# A Minibinder Against a MarR Family Regulator

The target was a MarR family transcriptional regulator from Bacillota, possibly a single domain of it. Its binding site was mostly helical, mixing hydrophobic patches with polar and charged side chains.

Target sequence: MHFARYSLSKAKFNALIQLFMTGGQGLTQSELGKKLLVSRANVTRLIDRLEKEGLVVRKGDPDDKRVFQLYLTDRASMLMNTFIPIHNQYVHKIMSVLDTDEKELLITLLDKLKKGLDQC

Starting binder, 71 residues: MTFFEKLVAIFKKRGYTTDQIKEVLEGAKTGVILTIESDDPNDLEFIVAGSFLFTLLDVVREVKTGEPSND

Co-folded model of the target and the binder:
């Protein structure tokens, strides 16, 4: 069961992934906004919801007091450690409908689509 | 509209820039490669690539159905 709850949006999950990947170093709101690929509409509201849910905390940036660093809480880190292998196994299962030759073709087609964007 | 034009339009509607669409496609490609080359359930690169794969698949679904995501 992917994400387990209908209340965990793709935007929330992607934000937690990005913060988890920092290994505890955190990100500013601007840096997180750049990394989020699911939604760009309201990074501030997303962070407010994650903080209210006990998944993210804000701390003052030592280099700029007007900027906050964002960190996972310990609870969020534990959830992500549990969820990562479940998510990865799920991706493997879904992709297993394609054999290796079909996956190689898909890789080629994704490159072709990416190159098509260069003409835009 | 062509399939490609619809795909790009839906990404743009979701707030992606052209450069970010390229990142999704590159990440999706990495995700496919990792399903061939990796079986480590704790691979952090794979979790990020898998997220890009699901983003692309959901955009493709919307191209085909016209229904926005409710995830």

Binding was never measured; all structures and outcomes were computed predictions. Each variant was compared with the template, the best design up to that point. Mutations always refer to the binder.

## Helix 3 and the preceding loop

The model predicted improved binding for p.Ser51Asn/p.Phe54Leu, which became the template. In helix 3, Asn51 kept serine's hydrogen bond to target Asn14. Leu54 retained target Tyr90 and Val91 but lost the ring's contacts with His87 and Ile94. These contacts did not explain the gain.

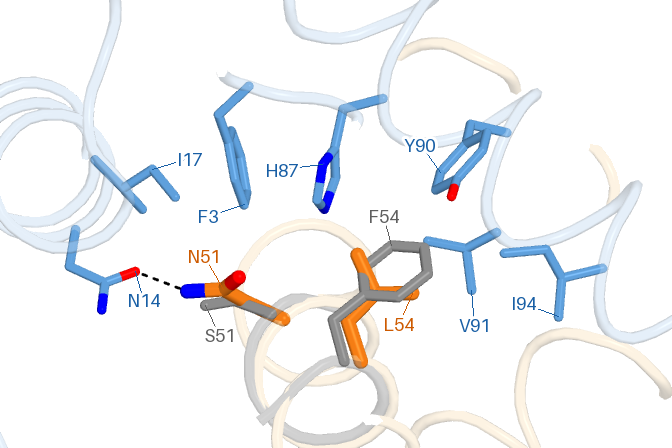
Mutations p.Ser51Asn/p.Phe54Leu near target Asn14, Tyr90 and Val91, with old side chains gray, new ones orange and target residues blue. Each close-up shows one of several predicted models, with close polar atoms joined by dashes; the text counts only contacts that most of the models share.

With p.Ser38Asn/p.Phe46Leu applied, binding was expected to stay flat, and the template stood. Loop residue 38 still bonded to target His92 through its backbone, which needs no particular side chain. In helix 3, Leu46 kept target Asn88 but lost Val91 and His92.

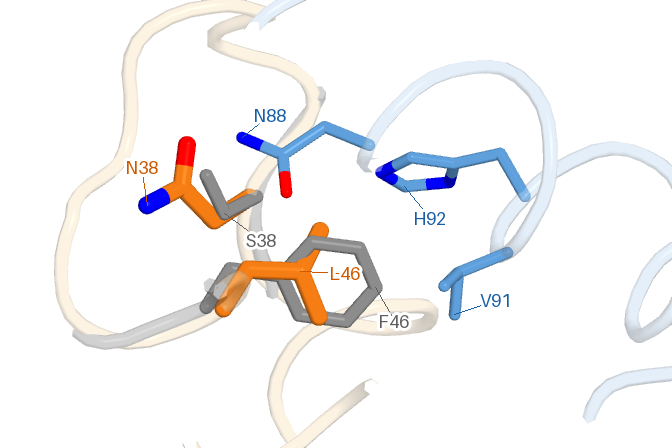
Mutations p.Ser38Asn/p.Phe46Leu beside target Asn88, Val91 and His92.

## Contacts across the three helices

Evaluation of p.Phe4Ser/p.Leu54Phe showed that it hurt predicted binding. Phe4 in helix 1 had covered target Leu113, Gly116, Leu117 and Cys120, whereas serine only grazed Leu113. Phe54 regained its original contacts. Uncovering the hydrophobic patch plausibly mattered, although either mutation could have contributed.

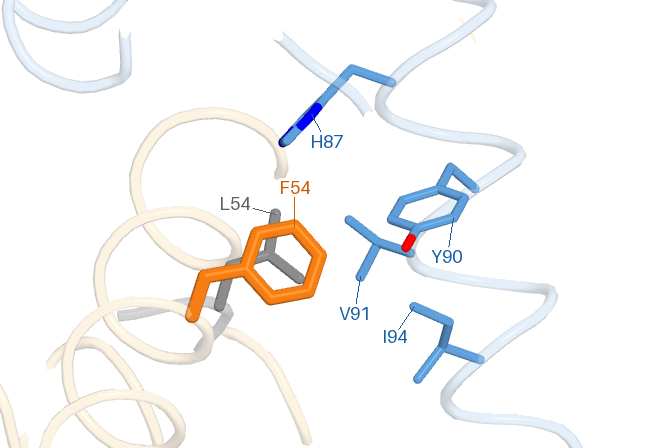
Mutation p.Leu54Phe among target His87, Tyr90, Val91 and Ile94.

For p.Lys22Tyr/p.Ile36Glu, the model returned essentially unaltered binding, and neither mutation was kept. In helix 2, Tyr22 lost lysine's salt bridge to target Asp118, while Glu36 gained one to target Lys103 and a hydrogen bond to Thr100. Loss and gain may have cancelled.

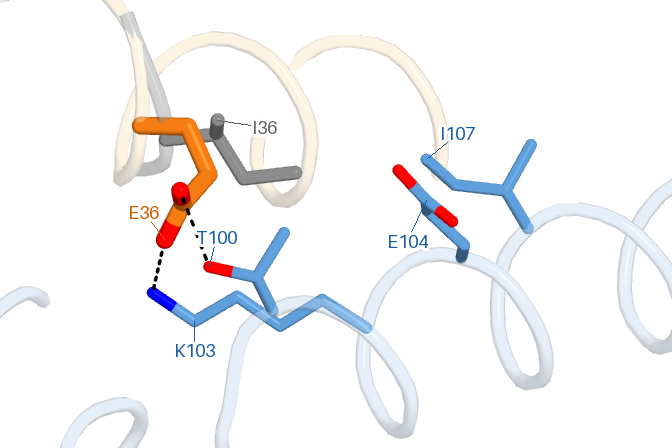
Mutation p.Ile36Glu near target Thr100 and Lys103.

When p.Val32Asp/p.Ile47Trp was applied, predicted binding fell sharply. Val32 in helix 2 had nestled among target Met95, Lys103, Leu106 and Ile107; aspartate, costly to bury, made no lasting contact. In helix 3, Trp47 kept target Ile17 and exchanged Ile84 for Phe13 and His87. Charge, bulk or both could have been responsible.

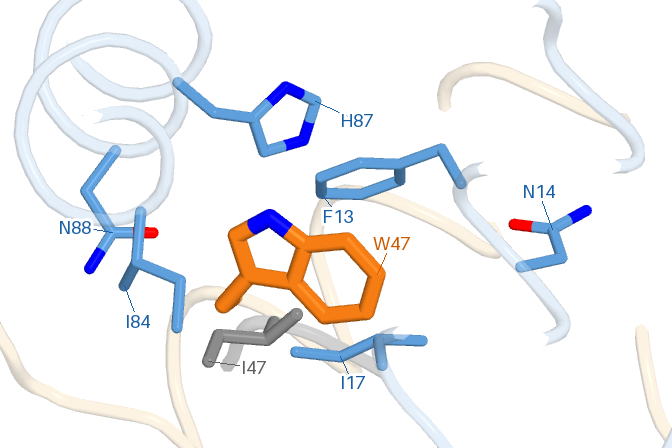
Mutation p.Ile47Trp among target Phe13, Ile17, Ile84 and His87.

On evaluation, p.Val24Leu/p.Asn42Asp neither helped nor hurt modelled binding and was set aside. Position 24 in helix 2 lost a faint contact with target Leu37, and loop position 42 still only skimmed target Ile84, Pro85 and Asn88. Both appeared peripheral.

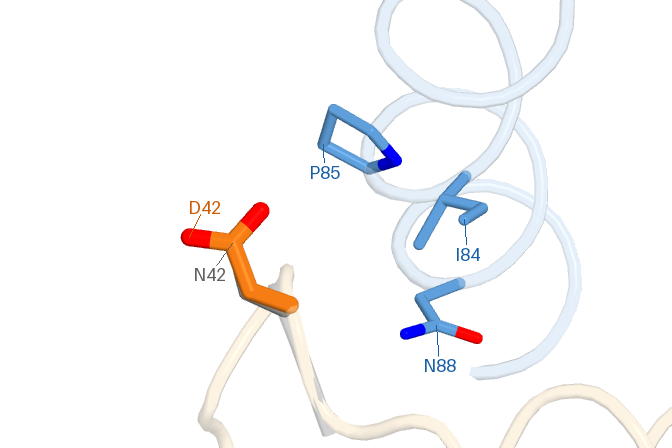
Mutation p.Asn42Asp beside target Ile84, Pro85 and Asn88.

The model indicated improved binding for p.Leu25Arg/p.Gly27Leu, and both helix 2 mutations entered the template. Leu25 had rested against target Leu113 and Lys114. Arginine extended this packing to target Leu110 and Leu117, hydrogen-bonded to the Leu110 backbone and formed a salt bridge with Asp111. Its long stem and charged tip seemed suited to this mixed surface.

Binder Glu26 meanwhile lost both an unfavorable approach to target Asp111 and a salt bridge to Lys114. Leu27 merely brushed target Leu37, making Arg25 the likelier contributor, though it was not tested alone.

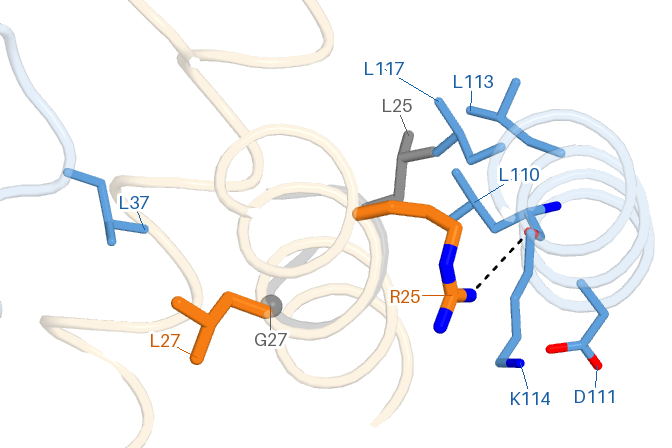
Mutations p.Leu25Arg/p.Gly27Leu with target Leu37, Leu110, Asp111 and Leu113.

With p.Leu7Asp/p.Pro41Tyr, binding was predicted to go down. Asp7 in helix 1 lost leucine's contact with target Leu113, and binder Arg25 lost its links to target Leu110 and Asp111. In the loop, Tyr41 added packing against target Asn88, Gln89 and His92, without rescuing the pair.

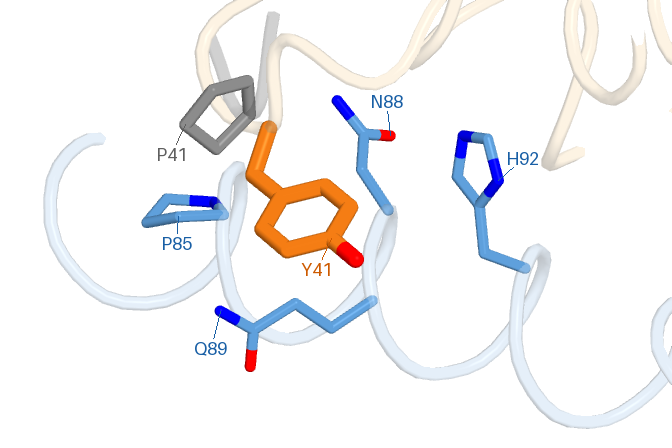
Mutation p.Pro41Tyr beside target Pro85, Asn88, Gln89 and His92.

## Helix 2 and its flanking segments

Evaluated alone, p.Val32Tyr hurt predicted binding severely. The model could no longer place the binder reliably. The compact site that held valine, between target Met95, Lys103, Leu106 and Ile107, probably lacked room for an aromatic ring.

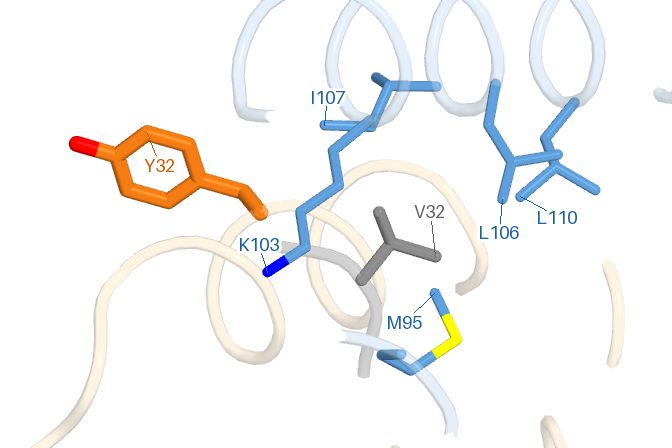
Mutation p.Val32Tyr laid onto the template's pose, near target Met95, Lys103, Leu106 and Ile107.

For p.Leu7Ser/p.Asp43Ala, the model reported impaired binding. Loop residue 43 kept its backbone hydrogen bond to target Asn88, whereas Ser7 lost target Leu113. Two polar replacements had now accompanied a decline, suggesting that position 7 needed a hydrophobic side chain.

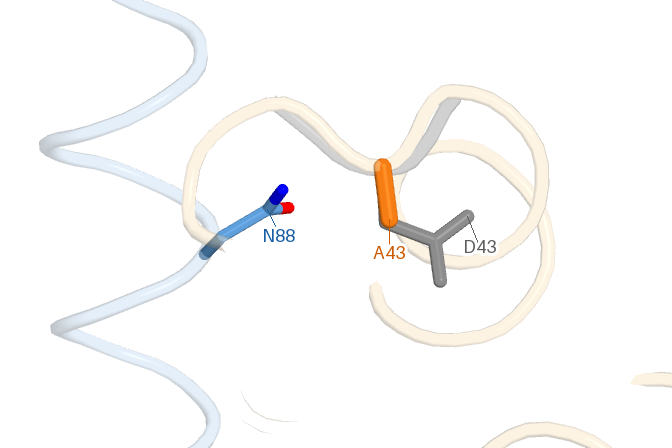
Mutation p.Asp43Ala beside target Asn88.

Applying p.Glu23Trp lowered predicted binding. Glu23 in helix 2 had lain against target Leu37, which the larger tryptophan scarcely reached. Hydrogen bonds appeared elsewhere, including one from binder Asn51 to target His87, so the contacts explained the decline only partly.

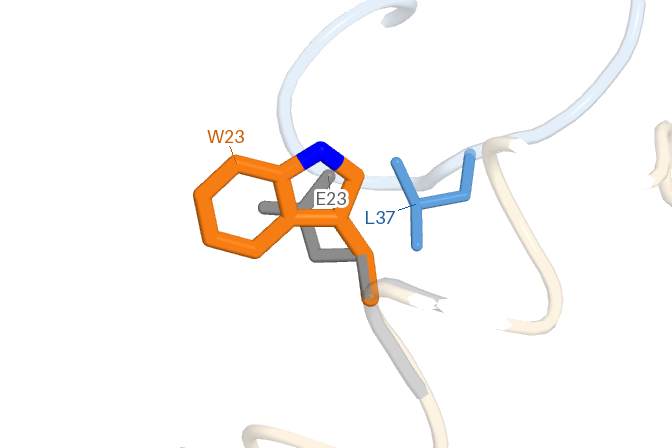
Mutation p.Glu23Trp beside target Leu37.

## The contact faces of helices 2 and 3

When evaluated, p.Gln20Ile/p.Leu54Asn greatly hurt modelled binding, and no dependable complex emerged. Gln20 had only skirted target Leu37 and Val38, while Leu54 had leaned on target Tyr90 and Val91. A polar amide on that hydrophobic patch was the more plausible cause.

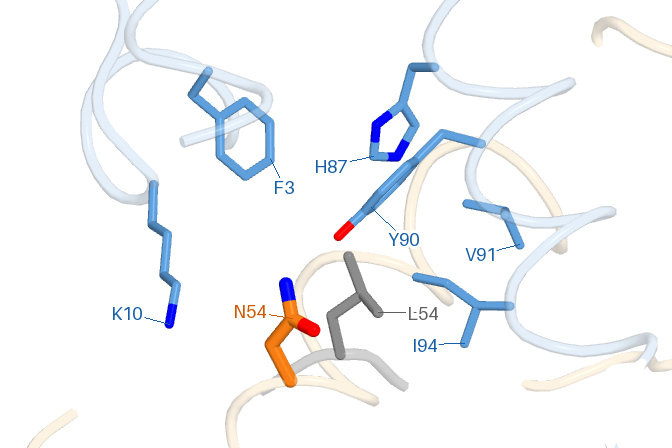
Mutation p.Leu54Asn near target Tyr90, Val91 and Ile94.

The model predicted strongly impaired binding for p.Phe46His/p.Ile47Arg and left the binder's placement uncertain. Phe46 had contacted target Asn88, Val91 and His92, and Ile47 had met target Phe13, Ile17, Ile84 and His87. Burying arginine's charge there was probably costly, although the more polar ring at 46 might also have mattered.

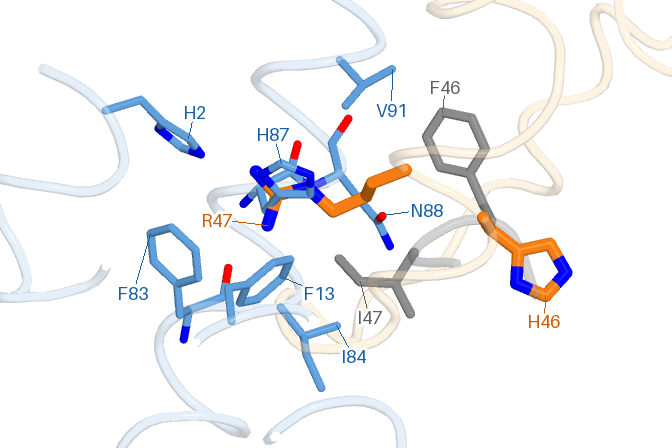
Mutations p.Phe46His/p.Ile47Arg laid onto the template's pose, near target Phe13, Ile84, His87 and Val91.

With p.Val32Tyr/p.Asp43Thr, binding was expected to drop steeply. No reliable pose remained in which to assess residue 43's backbone bond to target Asn88. Tyr32 alone had behaved similarly, so crowding near target Met95 and Leu106 could account for the result.

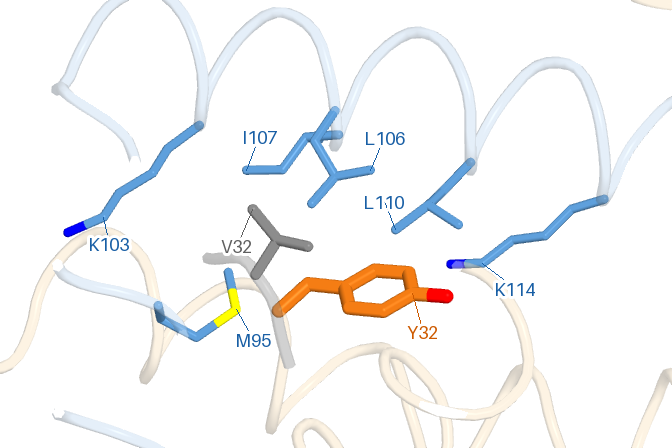
Mutation p.Val32Tyr among target Met95, Leu106, Ile107 and Leu110.

Evaluation of p.Leu34Gln/p.Phe52Val found that it hurt predicted binding. Position 34 in helix 2 stayed at the fringe of target His92. In helix 3, Phe52 had reached target Leu37, but valine made no stable contact and was presumably too short.

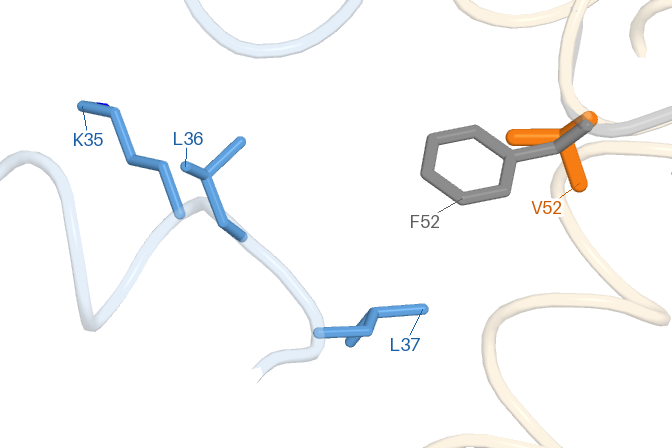
Mutation p.Phe52Val near target Lys35, Leu36 and Leu37.

Model output for p.Phe46Leu/p.Leu54Ala indicated impaired binding. Leu46 kept target Val91 and His92 but lost Asn88, while Ala54 gave up target Tyr90 and Val91 and only grazed Lys10. Because Leu46 had been tolerated in an earlier pair, shortening residue 54 was the likelier cause.

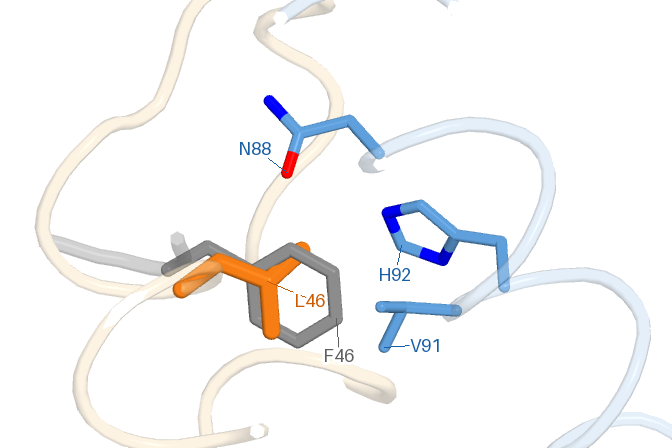
Mutation p.Phe46Leu beside target Asn88, Val91 and His92.

When p.Ile47Ala was applied, predicted binding went up, and the mutation was kept. Alanine surrendered isoleucine's packing against target Phe13, Ile17, Ile84 and His87, but its backbone formed hydrogen bonds to target His87 and Asn88. Binder Val48 shifted from target Met21 to Ile17, and binder Asn51 moved its hydrogen bond from target Asn14 to the Lys10 backbone. The smaller side chain may have let helix 3 settle more favorably.

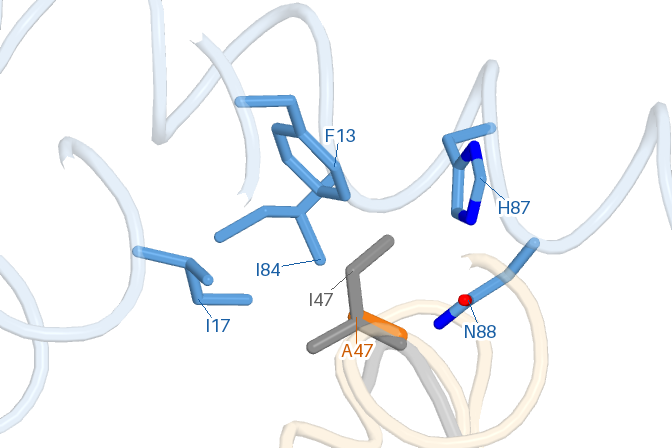
Mutation p.Ile47Ala among target Phe13, Ile17, Ile84, His87 and Asn88.

## The whole interface

The best design carried p.Leu25Arg/p.Gly27Leu/p.Ile47Ala/p.Ser51Asn/p.Phe54Leu. It was predicted to bind far better than the starting binder, and its interface was modelled with confidence.

Final sequence: MTFFEKLVAIFKKRGYTTDQIKEVRELAKTGVILTIESDDPNDLEFAVAGNFLLTLLDVVREVKTGEPSND

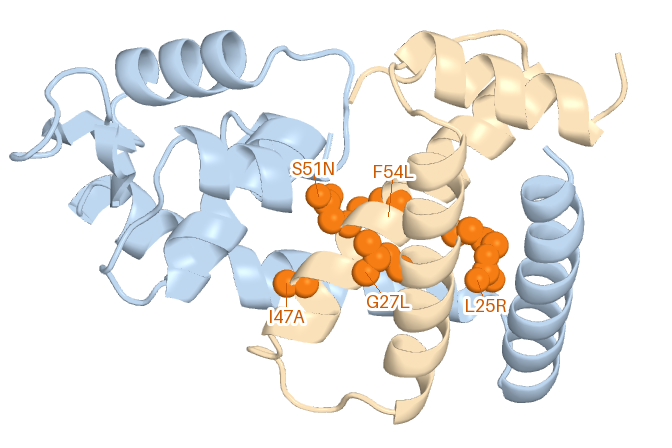
The final complex, with the target pale blue, the binder pale orange and side chains that differ from the start as orange spheres.

The predictions favored hydrophobic side chains sized to their sites. On helix 1, these were Phe4 and Leu7 around target Leu113. On helix 2, compact Val32 fitted between target Met95, Leu106 and Ile107, while Arg25 combined packing with a salt bridge to target Asp111. On helix 3, they favored small Ala47 near target His87 and Asn88, long Phe52 reaching target Leu37, and Leu54 against target Tyr90 and Val91, with binder Asn51 supplying a hydrogen bond.

Single mutations argued against tyrosine at binder position 32 and tryptophan at 23. Paired mutations, less conclusively, argued against polar residues at 4, 7 and 54, charge at 32 or 47, bulk at 47, and short side chains at 52 or 54.